Side-chain substitutions in a minibinder against an Amycolatopsis oxidoreductase

The site on this PPOX class F420-dependent oxidoreductase from Amycolatopsis poses a mixed chemical problem. Its strands and loops place nonpolar side chains among hydroxyl groups and charges of both signs, so a binder must cover the former without stranding the latter. All structures and binding effects described here are computed, not measured.

Target sequence: MAKNPTPRTLDEAALSAFIAEHTFGALATLKRDGRPHLSTVVYTWDPEAREIRISTTEERLKVKQLRNNPTASLYVSSADHWKFAVVEGKAELSEVTRTPDDGDRLYITLRAEKLYGTALDIA

Starting binder, 94 residues: SDEELAELAALAKEFLNAFKASQRKGGFALKVTAENAPAFRLIREHKPEIKEYLEREVRAQVDPDDDEDIKEILADFDRFFAKLDKELDAYESR

Predicted starting complex, target first:
Amino acid sequence: MAKNPTPRTLDEAALSAFIAEHTFGALATLKRDGRPHLSTVVYTWDPEAREIRISTTEERLKVKQLRNNPTASLYVSSADHWKFAVVEGKAELSEVTRTPDDGDRLYITLRAEKLYGTALDIA
Amino acid sequence: SDEELAELAALAKEFLNAFKASQRKGGFALKVTAENAPAFRLIREHKPEIKEYLEREVRAQVDPDDDEDIKEILADFDRFFAKLDKELDAYESR
Repeated sequence: MAKNPTPRTLDEAALSAFIAEHTFGALATLKRDGRPHLSTVVYTWDPEAREIRISTTEERLKVKQLRNNPTASLYVSSADHWKFAVVEGKAELSEVTRTPDDGDRLYITLRAEKLYGTALDIA
Repeated sequence: SDEELAELAALAKEFLNAFKASQRKGGFALKVTAENAPAFRLIREHKPEIKEYLEREVRAQVDPDDDEDIKEILADFDRFFAKLDKELDAYESR
């Protein structure tokens, strides 16, 4: 046992519960030149499918970027930043649905190819 | 008070759960039932407080300069509240 506490790696069940408990995340997508783009998203999590789903409109930059390069990661953090989870994978985009009131909408679906995170229990 | 803040945070969480559950590929759908009407009435009653609380949380996540993704989230909250108003009014008038 180390002299000082170290961050602990969260297992699948803990990661899934943490992701399900939260609502906002930072979605990382790639610009055409390879630079990362970060956007704040509201997401839902399906623990059985291991999928993130984000409802958005077609004109968002993240949508254009994902059409070009589907590589994405979602970062979710506790308010104190000592616990986090990352969902890493390739995004799929649904067909666009036009509505009279809600714009040209689609889902971004990010299936977890990798799911990881850590916690440091300080209190 | 700490108790009032905790109650608002809990109500905001209830709103977010309903908001997420209402999302569809082409918009938002929700149905008022006898089981959920009391919760939806409470959410509607506290709309200004919930919106203010959540706007702070959303903007704290990212740089506050005109981020179109943040604007879309906030607009989607407004769309949900508009739908909620319509559905509650229809339910209450039956």

Each round makes substitutions in the reference, the best binder up to that point, and is judged against it.

Round 1 combines K20N, R24M and G26T and is predicted to impair binding. In the reference, binder Lys20 hydrogen-bonds to target Thr23 and the His22 backbone and rests against Thr44, while binder Arg24 and Gly26 only graze the target. The shorter Asn may not reach those partners, but the variant has no reliable pose in which to check.

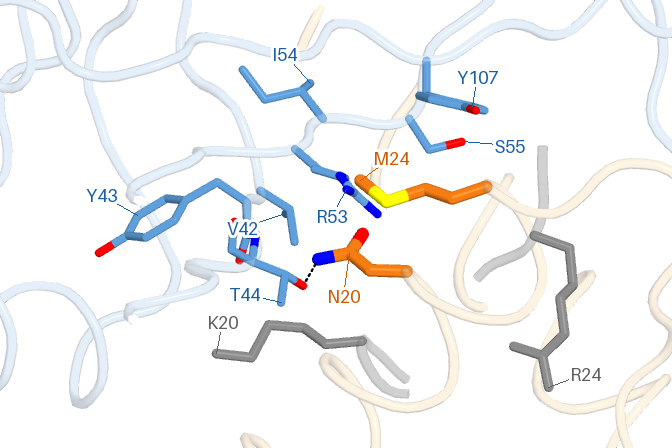
K20N and R24M near target Thr44, Ser55 and Tyr107, with old side chains gray, new ones orange and target residues blue. In every panel, a dashed line is a polar contact in that particular model; the text goes by what most predictions agree on, which may be fewer bonds.

In round 2, F19H, E72D and R79H together are computed to be strongly unfavorable. Binder Phe19 normally covers target Val42, and Arg79 lies against target Asp102. Binder Glu72 hydrogen-bonds to target Thr56 and Thr57 and forms a salt bridge with Arg60. Asp keeps that charge with less reach, though the uncertain complex singles out no substitution.

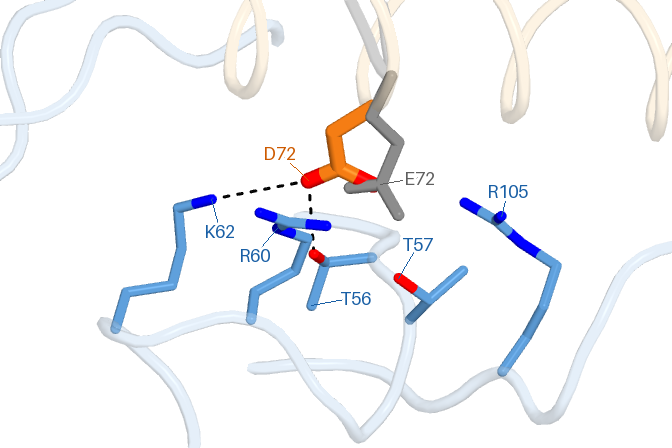
E72D with target Thr56, Thr57 and Arg60.

Round 3 tests V58N, which is predicted to weaken binding greatly. Val58, on the binder's second helix, sits against target Phe24. The variant cannot be placed with confidence, but a polar amide probably makes a poor cover for an aromatic ring.

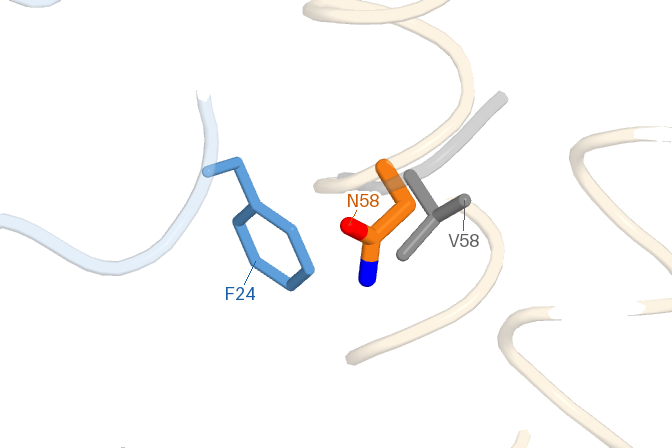
V58N beside target Phe24, with the variant laid onto the reference pose.

With D69S, E72D and R79F, the round 4 variant is predicted to bind worse. Asp69, on the binder's third helix, touches target Ser39 and pairs with Lys62. Ser removes that charge while Glu72 is shortened and Arg79 turns aromatic. No dependable pose shows which change matters.

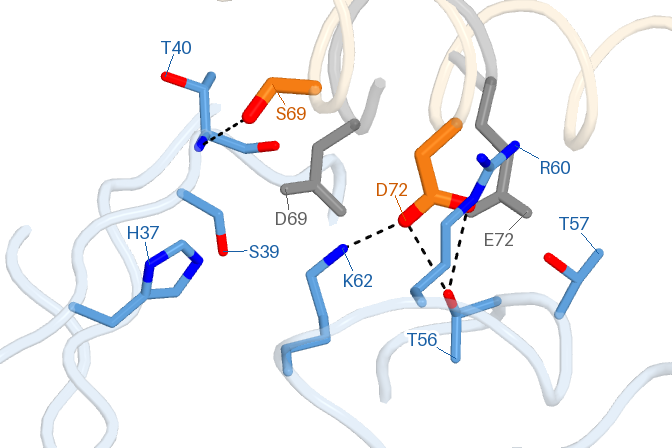
E72D and D69S among target Ser39, Thr56, Arg60 and Lys62.

K20Y, in round 5, is predicted to destabilize the complex severely. A rigid, neutral ring replaces the flexible amine-tipped chain that reaches target His22 and Thr23. Tyr can donate a hydrogen bond, but presumably not from the same place; its placement is unresolved.

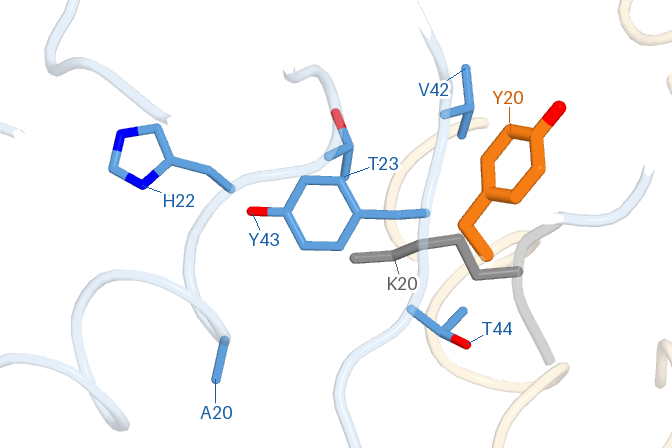
K20Y near target His22, Thr23 and Thr44.

Round 6 brings together L16K, K20E and I73L and is predicted to impair binding heavily. Binder Leu16 lies on target Thr23 and Phe24, and binder Ile73 spans target Thr40, Val41 and Val42. The variant puts a charge at the first contact, reshapes the second and removes the Lys20 hydrogen-bond donor. Any of these could explain the loss of a well-defined complex.

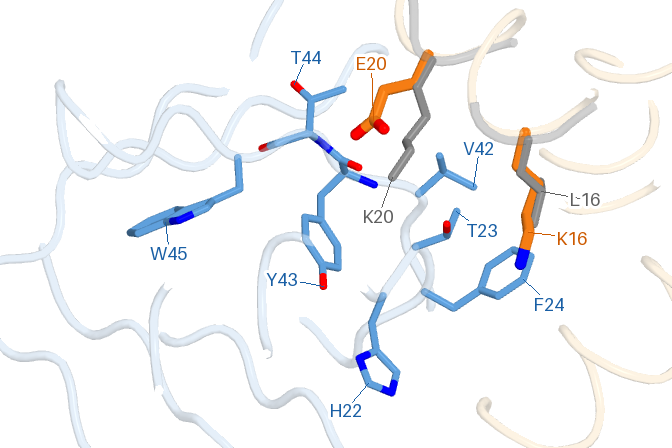
K20E and L16K near target His22, Thr23 and Phe24, overlaid on the reference pose.

Round 7 makes K20N alone, and this variant is predicted to bind much worse, with no trustworthy pose. Polarity is evidently not enough at this position, which suggests that the length or charge of Lys matters near target His22 and Thr23. The contacts do not explain why the penalty is milder in round 1.

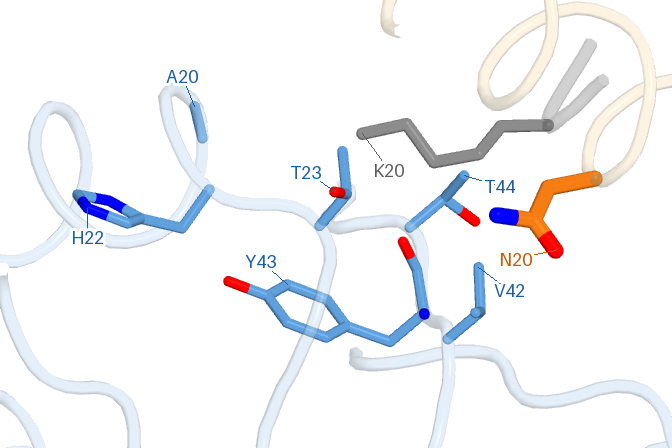
K20N with target His22, Thr23 and Thr44.

The round 8 set, F28K, E68M and D69M, is computed to be highly unfavorable. Binder Glu68 and Asp69 give up the charges that pair with target Arg60 and Lys62. In a binder loop, Phe28 lies against target Arg105, where Lys could be repelled. These explanations remain conjecture because the binding geometry is uncertain.

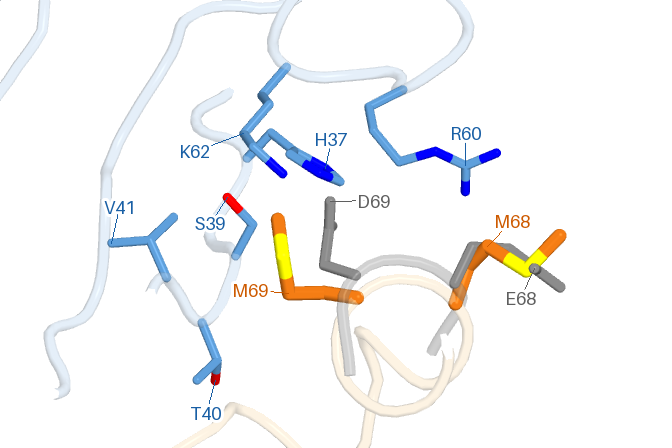
D69M and E68M near target Ser39, Arg60 and Lys62, superimposed on the reference pose.

In round 9, D69L is predicted to weaken binding sharply. Leu cannot pair with target Lys62, and it brings a branched hydrocarbon to the polar surface around Ser39. Without a credible pose, lost charge cannot be separated from added nonpolar bulk.

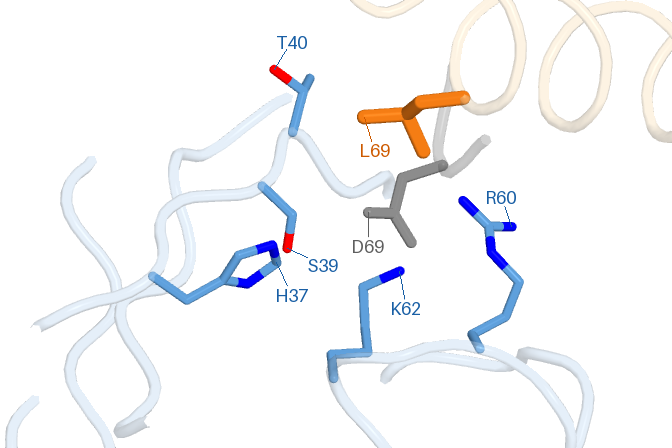
D69L beside target Ser39, Thr40 and Lys62.

L16H, the substitution in round 10, is predicted to destabilize the complex greatly, leaving its arrangement in doubt. A flat, polar imidazole probably fits target Thr23 and Phe24 less well than Leu does. Lys at this position in round 6 may suffer a similar mismatch.

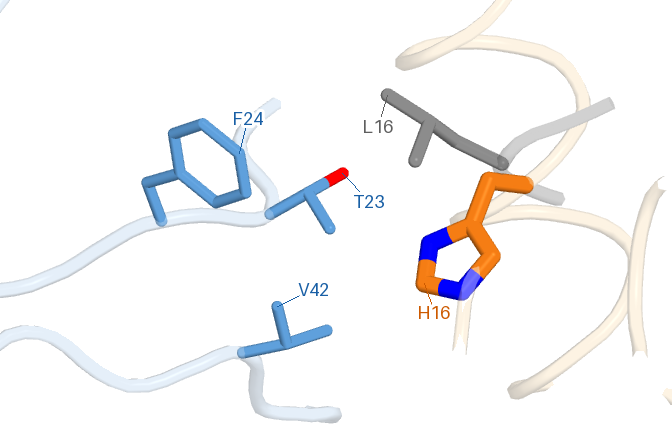
L16H against target Thr23 and Phe24.

Round 11 joins Q23M, F28K and E72D and is predicted to impair binding. In the reference, binder Gln23 touches target Ser55 and hydrogen-bonds through its backbone to Tyr107. Met could retain both contacts, whereas Lys28 risks repulsion from target Arg105 and Asp72 may fall short of its partners. The model is too uncertain to apportion the effect.

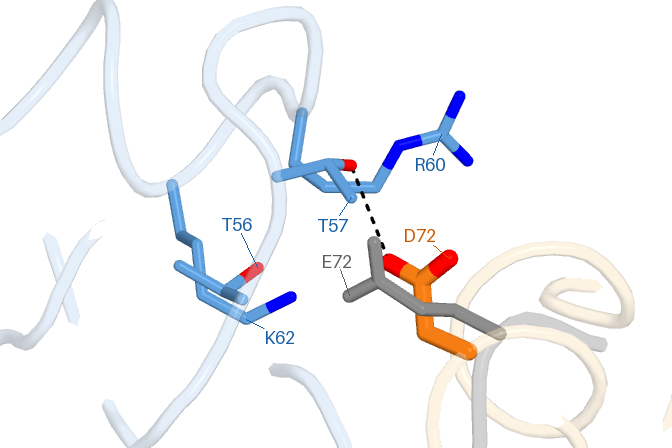
E72D near target Thr57, Arg60 and Lys62.

For round 12, K20P, F28G and P38E are together predicted to weaken binding drastically, and no convincing pose emerges. Pro cannot replace the Lys20 hydrogen bonds and may distort the binder's first helix, while Gly removes the ring lying on target Arg105. Binder Pro38 has no persistent target contact to lose.

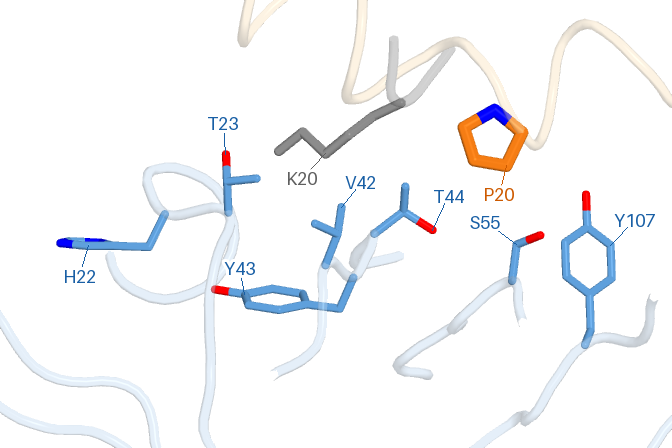
K20P near target His22, Thr23 and Thr44, laid onto the reference pose.

Round 13 introduces K13L, Q61M and D69F, a combination computed to be very unfavorable. Binder Lys13 and Gln61 only brush target Glu21 and Thr40, respectively. Suspicion therefore falls on Phe69, another large nonpolar group near target Ser39 and Lys62, although it is neither tested alone nor reliably positioned.

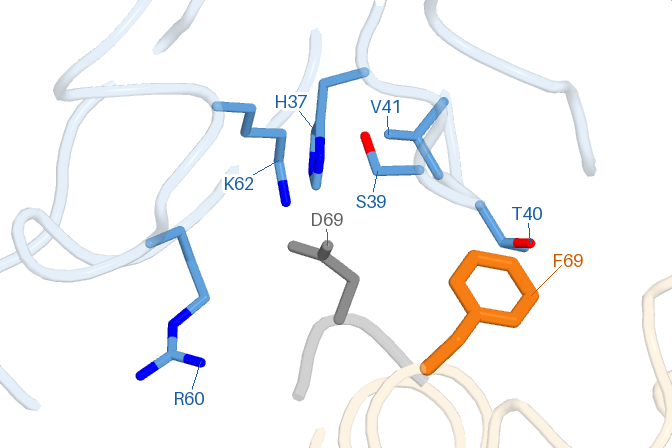
D69F near target Ser39, Thr40 and Lys62, overlaid on the reference pose.

Q23M by itself, in round 14, is predicted to improve binding. Like Gln, Met touches target Ser55 and keeps the backbone hydrogen bond to Tyr107, so the contacts do not explain the gain. A less polar side chain may simply be easier to bury here. The result suggests that the other substitutions account for round 11, and the Met23 variant becomes the reference.

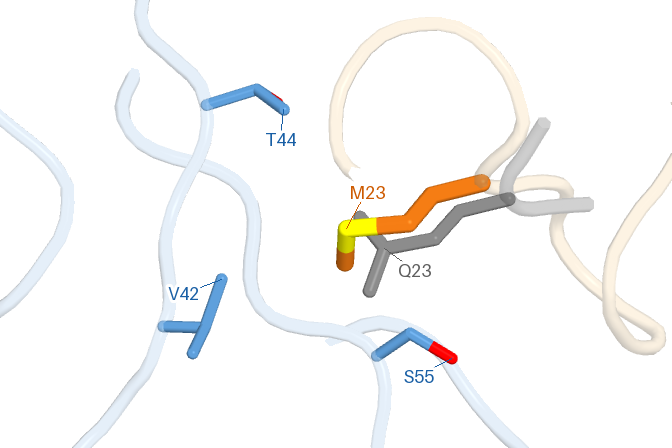
Q23M with target Val42, Thr44 and Ser55.

Round 15 applies F19H to this reference and is predicted to impair binding severely. His offers a smaller, more polar ring to target Val42, whose hydrocarbon side chain cannot satisfy its nitrogens. The complex is poorly defined, so this mismatch is an inference, but it could also contribute in round 2.

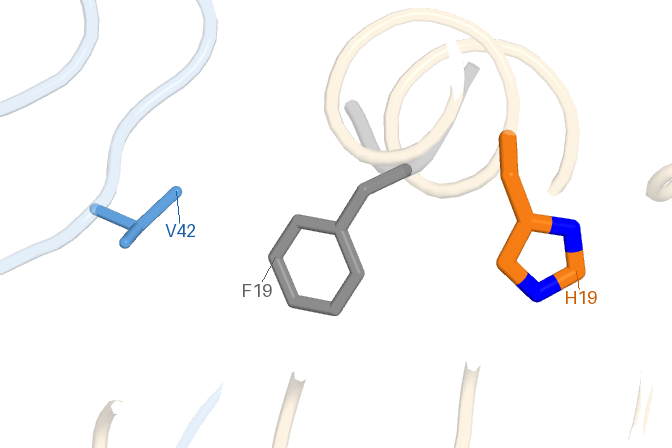
F19H beside target Val42, superimposed on the reference pose.

In round 16, G26A, V58I and D69S are predicted to strengthen binding greatly. Binder Ala26, like Gly, only skims the target loop around Thr97, Thr99 and Asp102. Ile58 stays on target Phe24 with a slightly larger nonpolar side chain. Ser69 trades the contacts with target Ser39 and Lys62 for packing against Thr40 and a hydrogen bond to its backbone. That salt bridge is thus dispensable here, and bulk or lack of polarity better explains the Leu69 result.

Neighboring contacts shift too. Binder Val62 settles on target Phe24 and Thr40, and binder Gln61 leaves Thr40 to hydrogen-bond with the target Ser77 backbone. Binder Glu68 loses its salt bridge to target Arg60, and Glu72 no longer packs against Thr56. No one substitution can take the credit, especially as D69S also appears in round 4. All three are carried into the new reference.

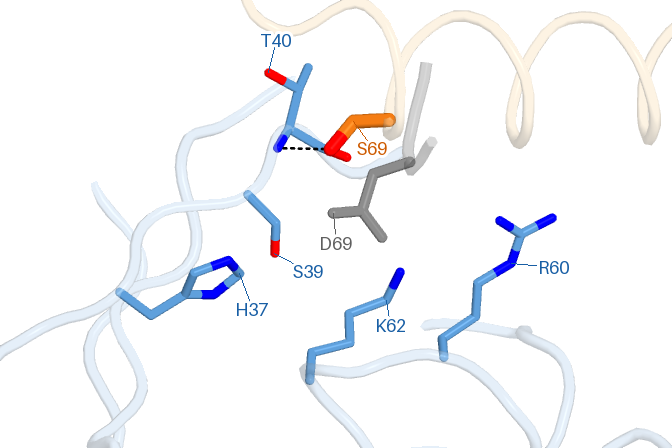
D69S among target Ser39, Thr40 and Lys62.

Round 17 adds F19M, K71E and R79H and is predicted to destabilize the complex markedly. Met19 still touches target Val42, and binder position 71 stays clear of the target. His79 ends the like-charge approach to target Arg105 and gains hydrogen bonds to Asp102 and the Asp101 backbone. However, binder Gln61 loses its bond to target Ser77, and Val62 leaves target Phe24 and Ala26. These distant losses may outweigh the local gains, though which substitution causes them is unclear.

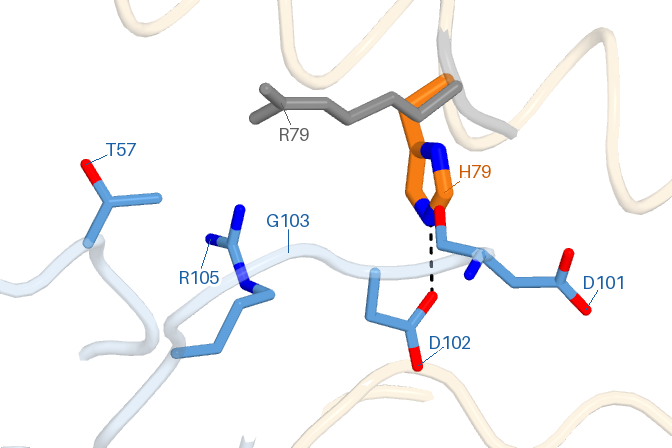
R79H near target Asp101, Asp102 and Arg105.

The best design is the round 16 variant, carrying Q23M, G26A, V58I and D69S. It has a confidently modelled interface and is predicted to bind much better than the starting binder.

Final sequence: SDEELAELAALAKEFLNAFKASMRKAGFALKVTAENAPAFRLIREHKPEIKEYLEREIRAQVDPDDDESIKEILADFDRFFAKLDKELDAYESR

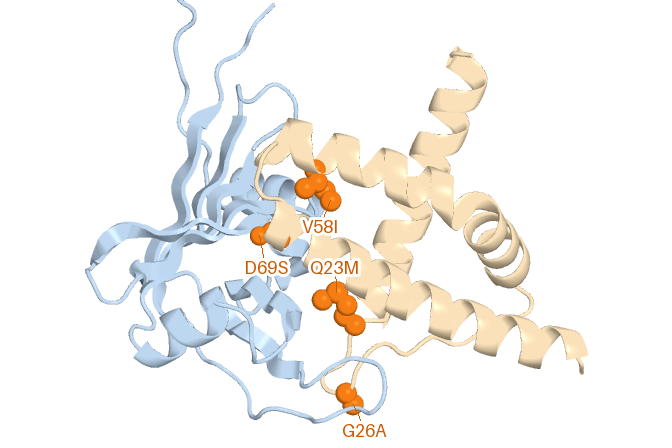
The final complex, with the target pale blue, the binder pale orange and side chains that differ from the start as orange spheres.

The predictions favor nonpolar cover for target Phe24 and Val42, supplied by binder Leu16, Phe19, Ile58, Val62 and Ile73. They favor Lys at binder position 20, reaching target His22 and Thr23, and Met over Gln at 23. Near target Thr40, the best model has a small hydrogen-bonding Ser at 69, supported by binder Asp66. It also keeps binder Glu72 against target Arg60 and Lys62, and binder Phe28 and Asp76 against target Arg105, although none of these three is varied alone.

The predictions argue against polar replacements at binder positions 16, 19 and 58, exchanging Lys20, and large nonpolar groups at 69. Shortening Glu72 to Asp is also suspect, though only from combined substitutions. Overall, they favor preserving the nonpolar packing and fitting polar side chains around it by size and reach.